The binder covers a surface built around a β-strand, with helices and loops on either side. It belongs to a bacterial Fis family transcriptional regulator, and the binder is a nanobody. All structures and outcomes here are computed by a structural model, so they are plausible predictions that no measurement has verified.

The target sequence is: MRKTDKKRENALRTVLTDVCEIAQREYRGFEWLTHLVNYENFPRSLKIICIFNTNADLEQADTSALSELIRENLASIEVKIKDINQHVRFDTEEMCEYENNGKWNERLQ

The starting nanobody is: QVQLVESGGALVQPGGSLRLSCAASGFTYTLGPMRWYRQAPGKEREWVAGISGRDKTTKYEDSVKGRFTISRDDARNTVYLQMNSLKPEDTAVYYCAKNDPRVSGLPEEYWGQGTQVTVSS

The predicted pose of the binder on its target:
């Protein structure tokens, strides 16, 4: 990993930790998030995966507002995303359990 | 340092009961989902039960529904598996497992060392 990629990754971890803590407080059923990225194709390859507990929780969540929160926080570290909806995905522990026996490493590949 | 420790496994007769415990320590995401698995000799590890973090939704594999109950004590960072009406086919090493997501990359999955449950007359 190049020095500039390492600095970018550290900044992403910081702001996405802040987003995760906000979402855990304000969105019923929100559990956790992660990001996946290939720095050879940044920021186009950046994906943020937001995980809710159940499908019902996700259906009731204002995912547009959560996506906008993510966009604003990415902008604060100079990561400017044209269409945030192509970078944010939503999923559930319930569906991972049903389809992948709870194995996120399989589901997120 | 992250650690999961199972306890409570024993030898019991058919129809008996056991309560397994899984104590978690060192996790960043302490209120996250936790799961029980089991592995019988010569078989692959299979999922048994799971409990979500925040709203404590429970799920069970069909063969244990009505007999096993998963629960959690968030103050002790411990998950329990109450096993009633035990059958010889429940004989296995029981493992608890938990993801510890860190907002970056694929979540890391952690497993305990297991606790032996033997159901035999």
């Amino acid at each position: 990993m190049r020095k500039t990629d390492k600095k970018r990754e550290n900044a992403l971890r910081t702001v996405l930790t802040d987003v995760c803590e906000i979402a855990q407080r304000e969105y019923r059923g929100f559990e956790w998030l992660t990001h996946l990225v290939n720095y050879e194709n940044f920021p186009r390859s950046l994906k943020i995966i937001c995980i809710f507990n159940t499908n019902a929780d996700l259906e009731q969540a204002d995912t547009s507002a959560l996506s906008e929160l993510i966009r604003e926080n990415l902008a604060s570290i100079e990561v400017k995303i044209k269409d945030i909806n192509q970078h944010v995905r939503f999923d559930t522990e319930e569906m991972c359990e049903y389809e992948n026996n709870g194995k996120w490493n399989e589901r997120l590949q | 340092q992250v650690q999961l420790v199972e306890s409570g496994g024993a030898l019991v007769q058919p129809g008996g009961s056991l309560r397994l415990s899984c104590a978690a320590s060192g996790f960043t995401y302490t209120l996250g989902p936790m799961r029980w698995y089991r592995q019988a000799p010569g078989k692959e590890r299979e999922w048994v039960a799971g409990i979500s973090g925040r709203d404590k939704t429970t799920k069970y594999e069909d063969s244990v529904k009505g007999r096993f109950t998963i629960s959690r004590d968030d103050a002790r960072n411990t998950v329990y598996l109450q096993m009633n009406s035990l059958k010889p086919e429940d004989t296995a090493v029981y493992y608890c497992a938990k993801n510890d997501p860190r907002v970056s990359g694929l979540p890391e999955e952690y497993w305990g060392q297991g606790t032996q449950v033997t159901v035999s007359s």

Numbering runs sequentially along each chain, without an antibody scheme. At the start, the nanobody's CDR3 loop lies along the target strand, Glu31 to Leu36, and reaches the neighbouring helices. CDR1 and CDR2 gather near target Glu31. Every replacement is in the nanobody, and each mutant is compared with the parent sequence, meaning the best design so far.

Predicted binding strength for the Arg54→Asn mutant is far lower than for the parent sequence. In CDR2, Arg54 rests against target Gln24 while its backbone hydrogen-bonds to target Glu31. The shorter, neutral asparagine may lack the reach or charge this spot favors, but the mutant has no reliable pose to inspect.

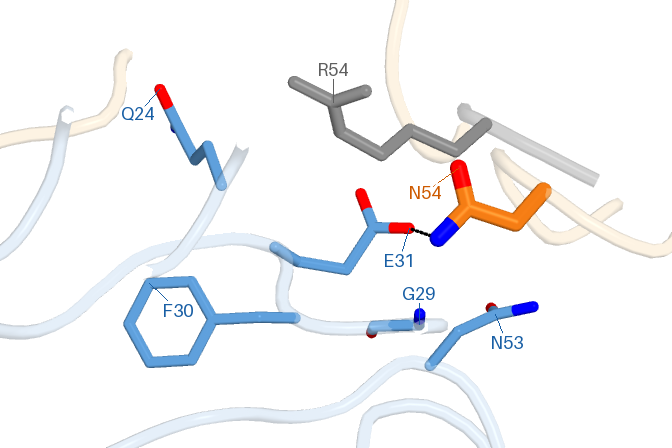
Arg54→Asn near target Gln24, Glu31 and Asn53, with the old side chain gray, the new one orange and target residues blue. Dashes in these pictures mark polar contacts in a single prediction; some don't hold up in repeat predictions, and the text doesn't count them.

The Gly105→Asn mutant is modelled to bind much less tightly than the parent sequence. Gly105, in CDR3, makes backbone hydrogen bonds to target Thr34 and His35, and with asparagine there the model cannot settle on a complex. Glycine has no side chain, which probably lets the loop lie this close to the strand.

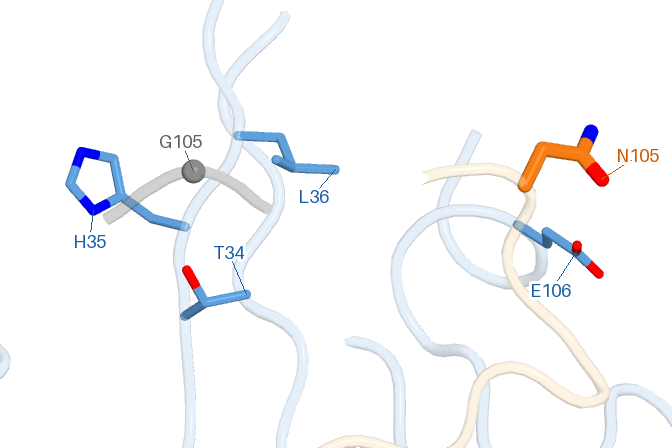
Gly105→Asn, laid onto the parent's pose, beside target Thr34, His35 and Leu36.

Arg35→His brings a large predicted loss in binding. Binder Arg35, in CDR1, only grazes target Gly102, and the histidine mutant cannot be placed with confidence. So faint a contact does not explain so large an effect.

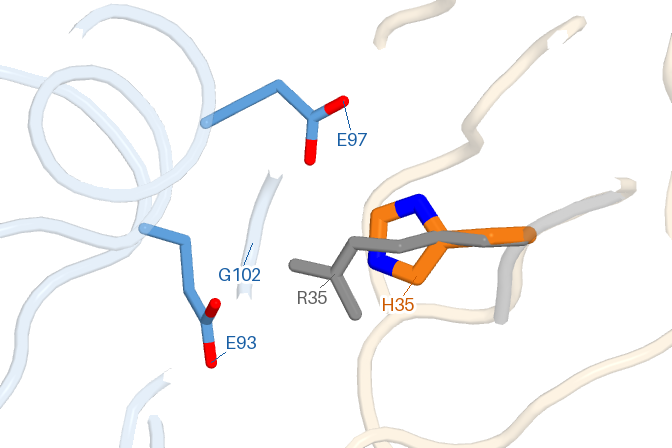
Arg35→His, laid onto the parent's pose, near target Glu93, Glu97 and Gly102.

With Val103→Ile, predicted binding improves, and this mutant becomes the parent sequence. The CDR3 valine nestles against target Arg13, Leu16 and Leu33, its backbone paired with target His35. Isoleucine keeps all of this, reaches target Cys20 and adds a backbone hydrogen bond to target Thr34. Its extra carbon seems to fill a largely nonpolar hollow between helix and strand. Elsewhere, the backbone bond to target Glu31 passes from binder Arg54 to Gly53.

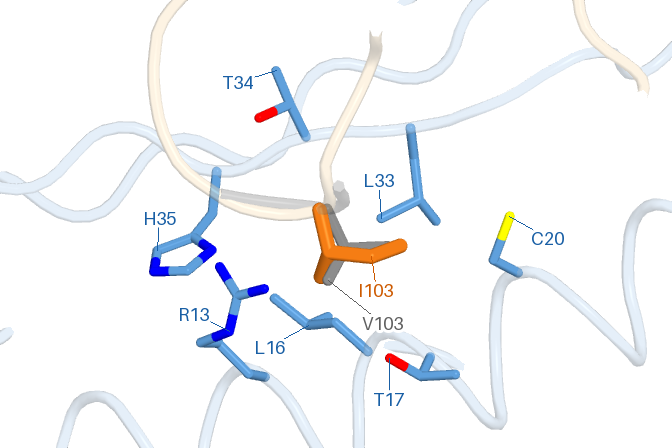
Val103→Ile among target Arg13, Leu16, Cys20 and Leu33.

Binding strength for Pro107→Phe is computed to fall far below that of the parent sequence. This CDR3 proline sits against target Trp32 and Trp104, and the mutant yields no trustworthy pose. Proline stacks well on aromatic rings and stiffens a loop, whereas phenylalanine is probably too bulky here and loosens the backbone.

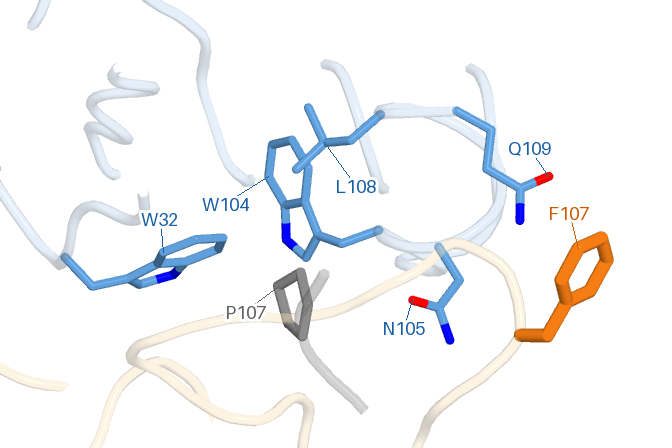
Pro107→Phe, laid onto the parent's pose, near target Trp32, Trp104 and Leu108.

The Asn99→Asp mutant is expected to hold the target less tightly than the parent sequence. Asn99, in CDR3, brushes target Gly102 and Trp104. Aspartate puts a negative charge near target Glu93, and binder Arg35 loses a salt bridge to target Glu97. With the loop arranged as it is in this parent, repulsion is a likely cause.

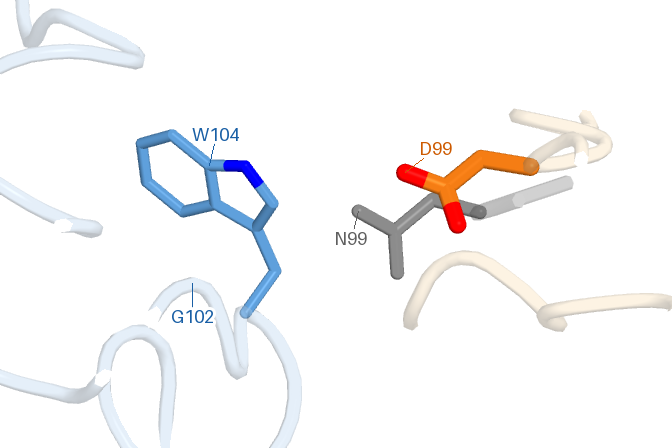
Asn99→Asp beside target Gly102 and Trp104.

For Gly53→Asn/Lys59→Ser, both in CDR2, the predicted consequence is a loss of binding. Glycine's backbone bond to target Glu31 gives way to an asparagine that hydrogen-bonds to and leans on the same residue. Serine gives up lysine's glancing contact with target Thr54 and Glu94, and binder Arg54 leaves target Gln24. Either replacement could be responsible.

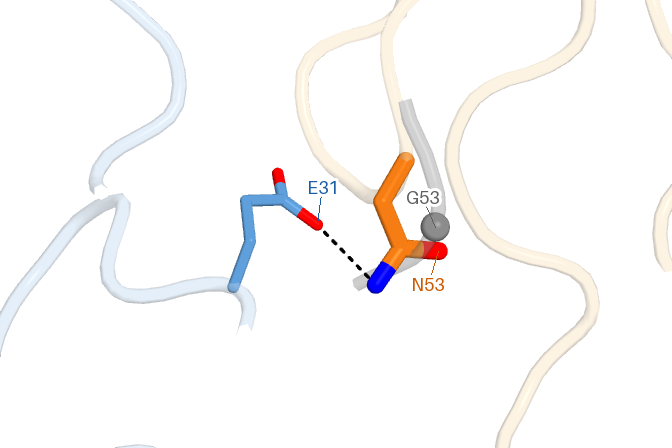
Gly53→Asn next to target Glu31.

In the case of Glu109→Lys, predicted binding suffers badly. The CDR3 glutamate lies just within reach of target Gly102 and Lys103, while the lysine finds no lasting partner. Binder Tyr29 also loses contact with target Trp32. Reversing the charge beside a target lysine may be the problem, though the original contact is light.

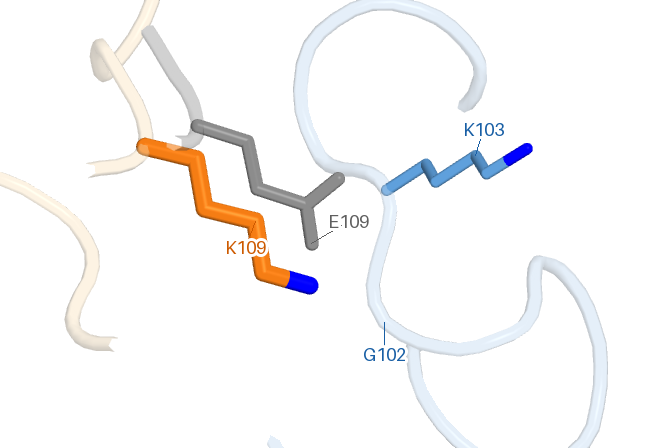
Glu109→Lys near target Gly102 and Lys103.

Modelled binding strength for Gly105→Trp is far lower than for the parent sequence. Where glycine bonds through its backbone to target Thr34 and His35, tryptophan leaves no dependable complex. As with asparagine, there appears to be no room for a side chain.

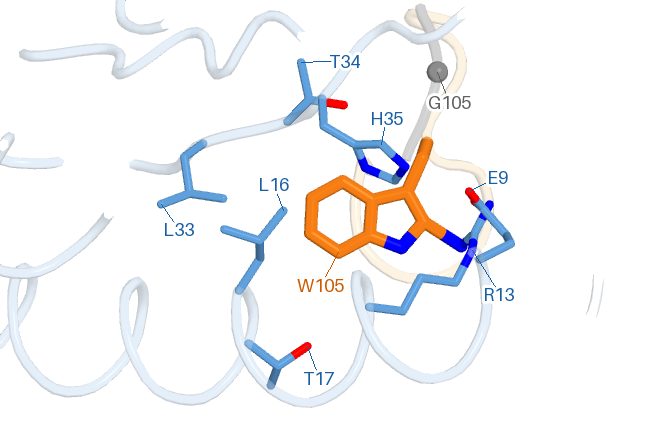
Gly105→Trp with target Arg13, Leu16, Thr34 and His35.

Leu31→Asn/Asp100→Glu is predicted to bind more tightly than the parent sequence, and both replacements are carried forward. Neither position, in CDR1 and CDR3 respectively, touches the target consistently before or after. Nearby, binder Tyr29 trades hydrogen bonds to target Gln24 and the Glu31 backbone for one to target Glu93, and binder Arg35 gains one to the backbone of target Asn101. The benefit may come through loop shape, and cannot be assigned to either replacement alone.

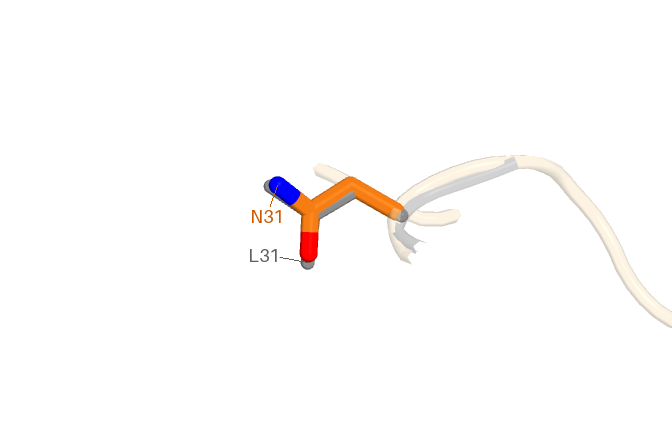
Leu31→Asn, with the old binder laid onto the new pose and no target residue close enough to draw.

Ile103→Ala produces a large loss in computed binding. In the parent, isoleucine contacts target Arg13, Leu16, Thr17 and Cys20, with backbone bonds to target Thr34 and His35. With alanine the nanobody shifts, those bonds disappear, and the residue ends up against target Met1 and Glu9. A methyl group seems too small to anchor the loop in the hollow.

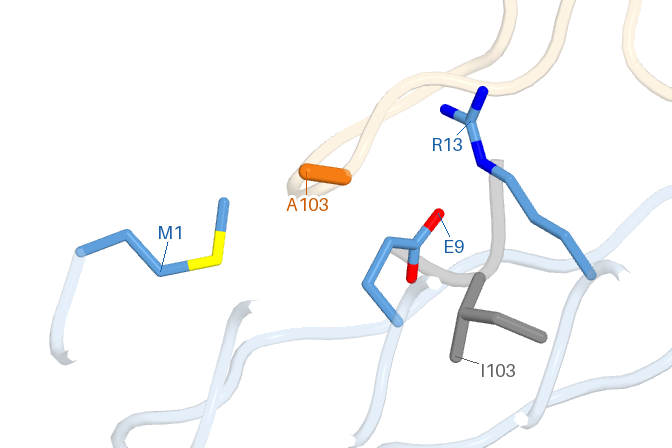
Ile103→Ala, with the old binder laid onto the new pose, near target Met1, Glu9 and Arg13.

With Tyr29→Arg, predicted binding suffers. The CDR1 tyrosine lies against target Glu31, Trp32 and Glu93 and hydrogen-bonds to the last of these. Arginine forms salt bridges with both glutamates but gives up the packing. Matching charges on an exposed surface apparently does not repay the loss of a well-seated aromatic ring.

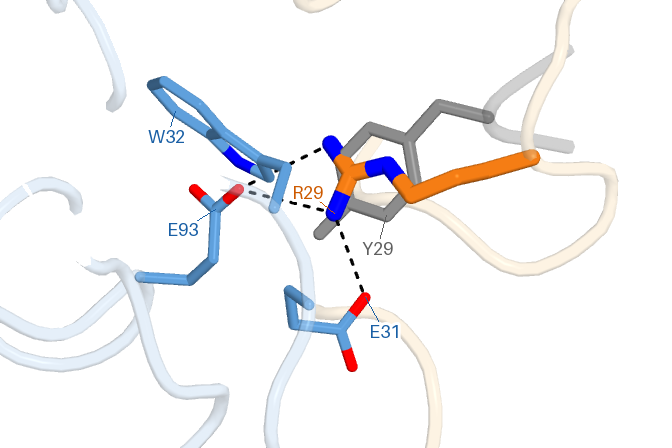
Tyr29→Arg among target Glu31, Trp32 and Glu93.

Binding strength for Pro33→Ile/Asn99→Arg is predicted to be far below that of the parent sequence. In CDR1, proline's contact with target Glu93 is replaced by a backbone bond to target Glu31. Arg99 keeps asparagine's hydrogen bond to the backbone of target Gly102, touches target Trp104 and forms a salt bridge with target Glu93, which loses its bond to binder Tyr29. The new contacts look favorable and do not explain the drop. Lost rigidity or crowding could contribute, but the two replacements cannot be separated.

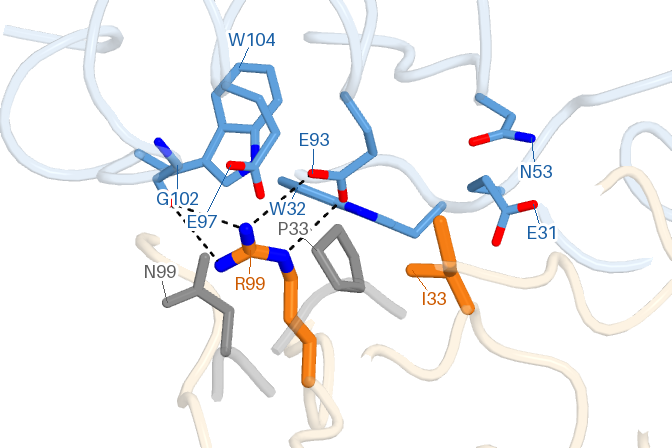
Pro33→Ile/Asn99→Arg near target Glu31, Glu93, Gly102 and Trp104.

The Ile103→Tyr/Leu106→Gln mutant is modelled to bind far less tightly than the parent sequence. Ile103 occupies the hollow by target Leu16, and Leu106 rests on target Asn105 and Leu108. With both changed, no convincing pose emerges. Tyrosine may overfill the hollow, although the polar glutamine could share the blame.

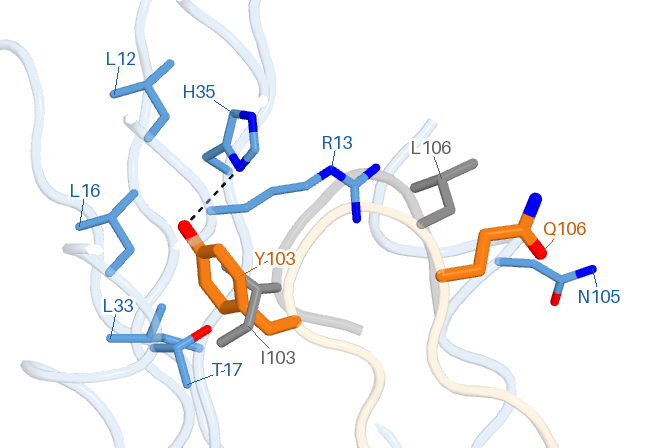
Ile103→Tyr/Leu106→Gln with target Arg13, Leu16, Leu33 and Asn105.

For Gly105→His, the computed result is a large loss of binding. Histidine retains the backbone bond to target Thr34 but loses the backbone pairing with target His35. This suggests that a side chain here pries the loop off the strand, which would also account for asparagine and tryptophan.

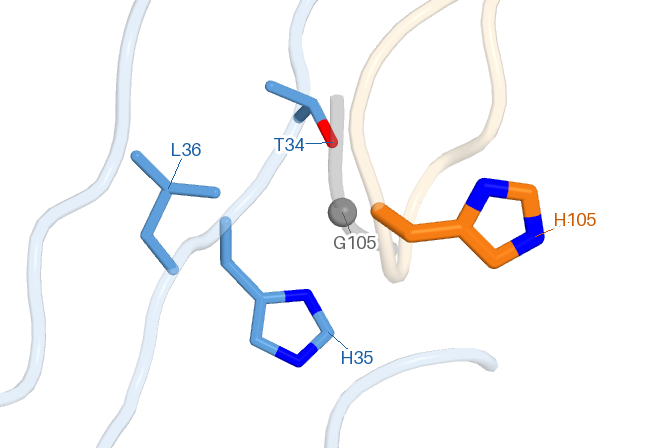
Gly105→His beside target Thr34, His35 and Leu36.

As for Arg54→His, predicted binding weakens. In this parent, arginine lies against target Glu31 and Asn53 and forms a salt bridge with the glutamate. Histidine turns to target Gln24, touching it and bonding to its backbone, while binder Glu109 loses its salt bridge to target Lys103. Like asparagine, histidine probably lacks the length and dependable positive charge that suit this position.

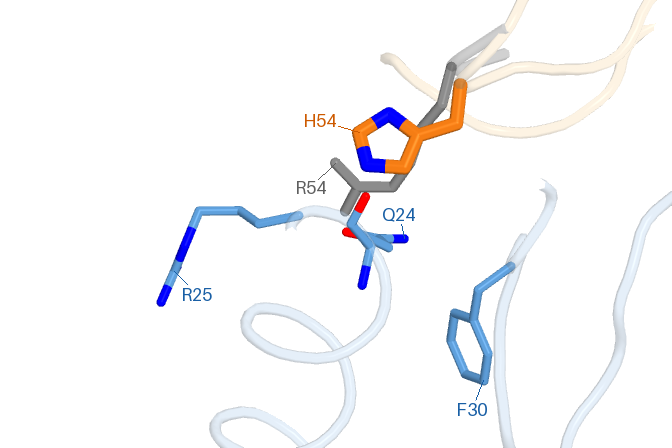
Arg54→His, with the old binder laid onto the new pose, near target Gln24, Arg25 and Phe30.

Predicted binding strength for Leu106→His is about level with the parent sequence, which is kept. Leucine touches target Asn105 and Leu108, and histidine holds on to only the first. Binder Tyr37 gains a contact with target Lys103, while binder Ser104 loses one with target Arg13. These small changes may cancel out.

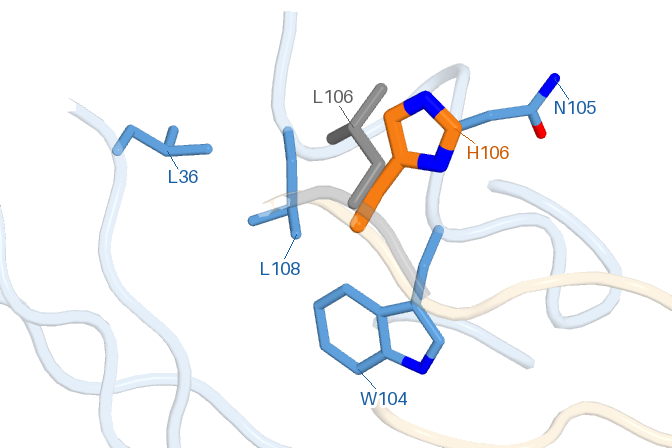
Leu106→His near target Leu36, Asn105 and Leu108.

Asn99→Asp, now made alongside Asn31 and Glu100, is predicted to bind more tightly than the parent sequence and is carried forward. Asparagine's hydrogen bond to the backbone of target Gly102 gives way to light contact with target Gly102 and Trp104, and binder Ile103 regains target Leu33. The contacts do not clearly explain the gain. This time, however, the aspartate shows no close approach to target Glu93, so the intervening replacements may have removed its earlier penalty.

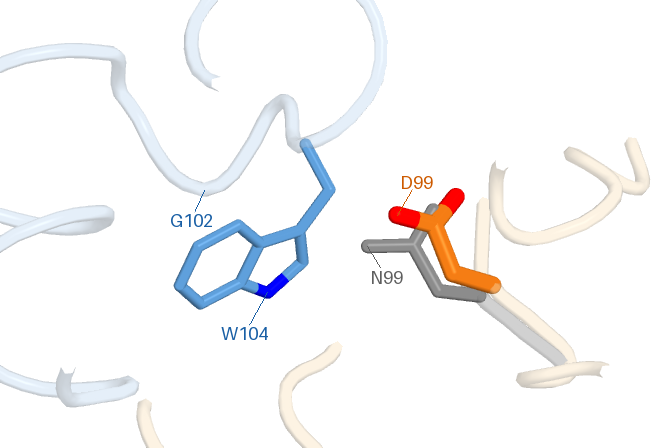
Asn99→Asp near target Gly102 and Trp104.

That mutant is the best design overall. It carries Leu31→Asn/Asn99→Asp/Asp100→Glu/Val103→Ile, has a confidently modelled interface, and is predicted to bind far better than the starting nanobody.

Its sequence is: QVQLVESGGALVQPGGSLRLSCAASGFTYTNGPMRWYRQAPGKEREWVAGISGRDKTTKYEDSVKGRFTISRDDARNTVYLQMNSLKPEDTAVYYCAKDEPRISGLPEEYWGQGTQVTVSS

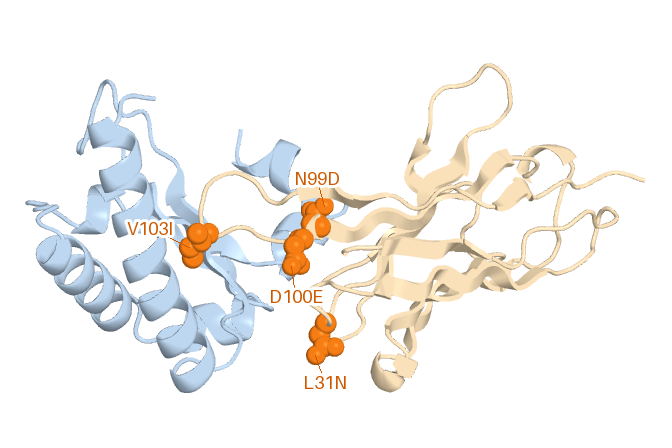
The whole final complex, with the target pale blue, the binder pale orange and side chains that differ from the start as orange spheres.

The predictions favor a binder whose CDR3 backbone lies flush against target Thr34 and His35. That calls for glycine at binder position 105 and a medium-sized aliphatic side chain at 103, where isoleucine outdoes valine in the hollow by target Leu16. Compact Pro107 suits target Trp32 and Trp104, while binder position 106 accepts histidine about as well as leucine.

Around this core, the model prefers the binder's aromatic Tyr29 against target Trp32 and Glu93, its long, positive Arg54 by target Glu31, its Arg35 by target Gly102 and its acidic Glu109 by target Lys103. Binder Asp99 is favored only in the background carrying Asn31 and Glu100, so a replacement can be worth retesting after its neighbours change. The predictions argue against adding bulk at binder positions 105 or 107, shrinking 103, making 109 positive, or trading the ring at 29 for extra salt bridges.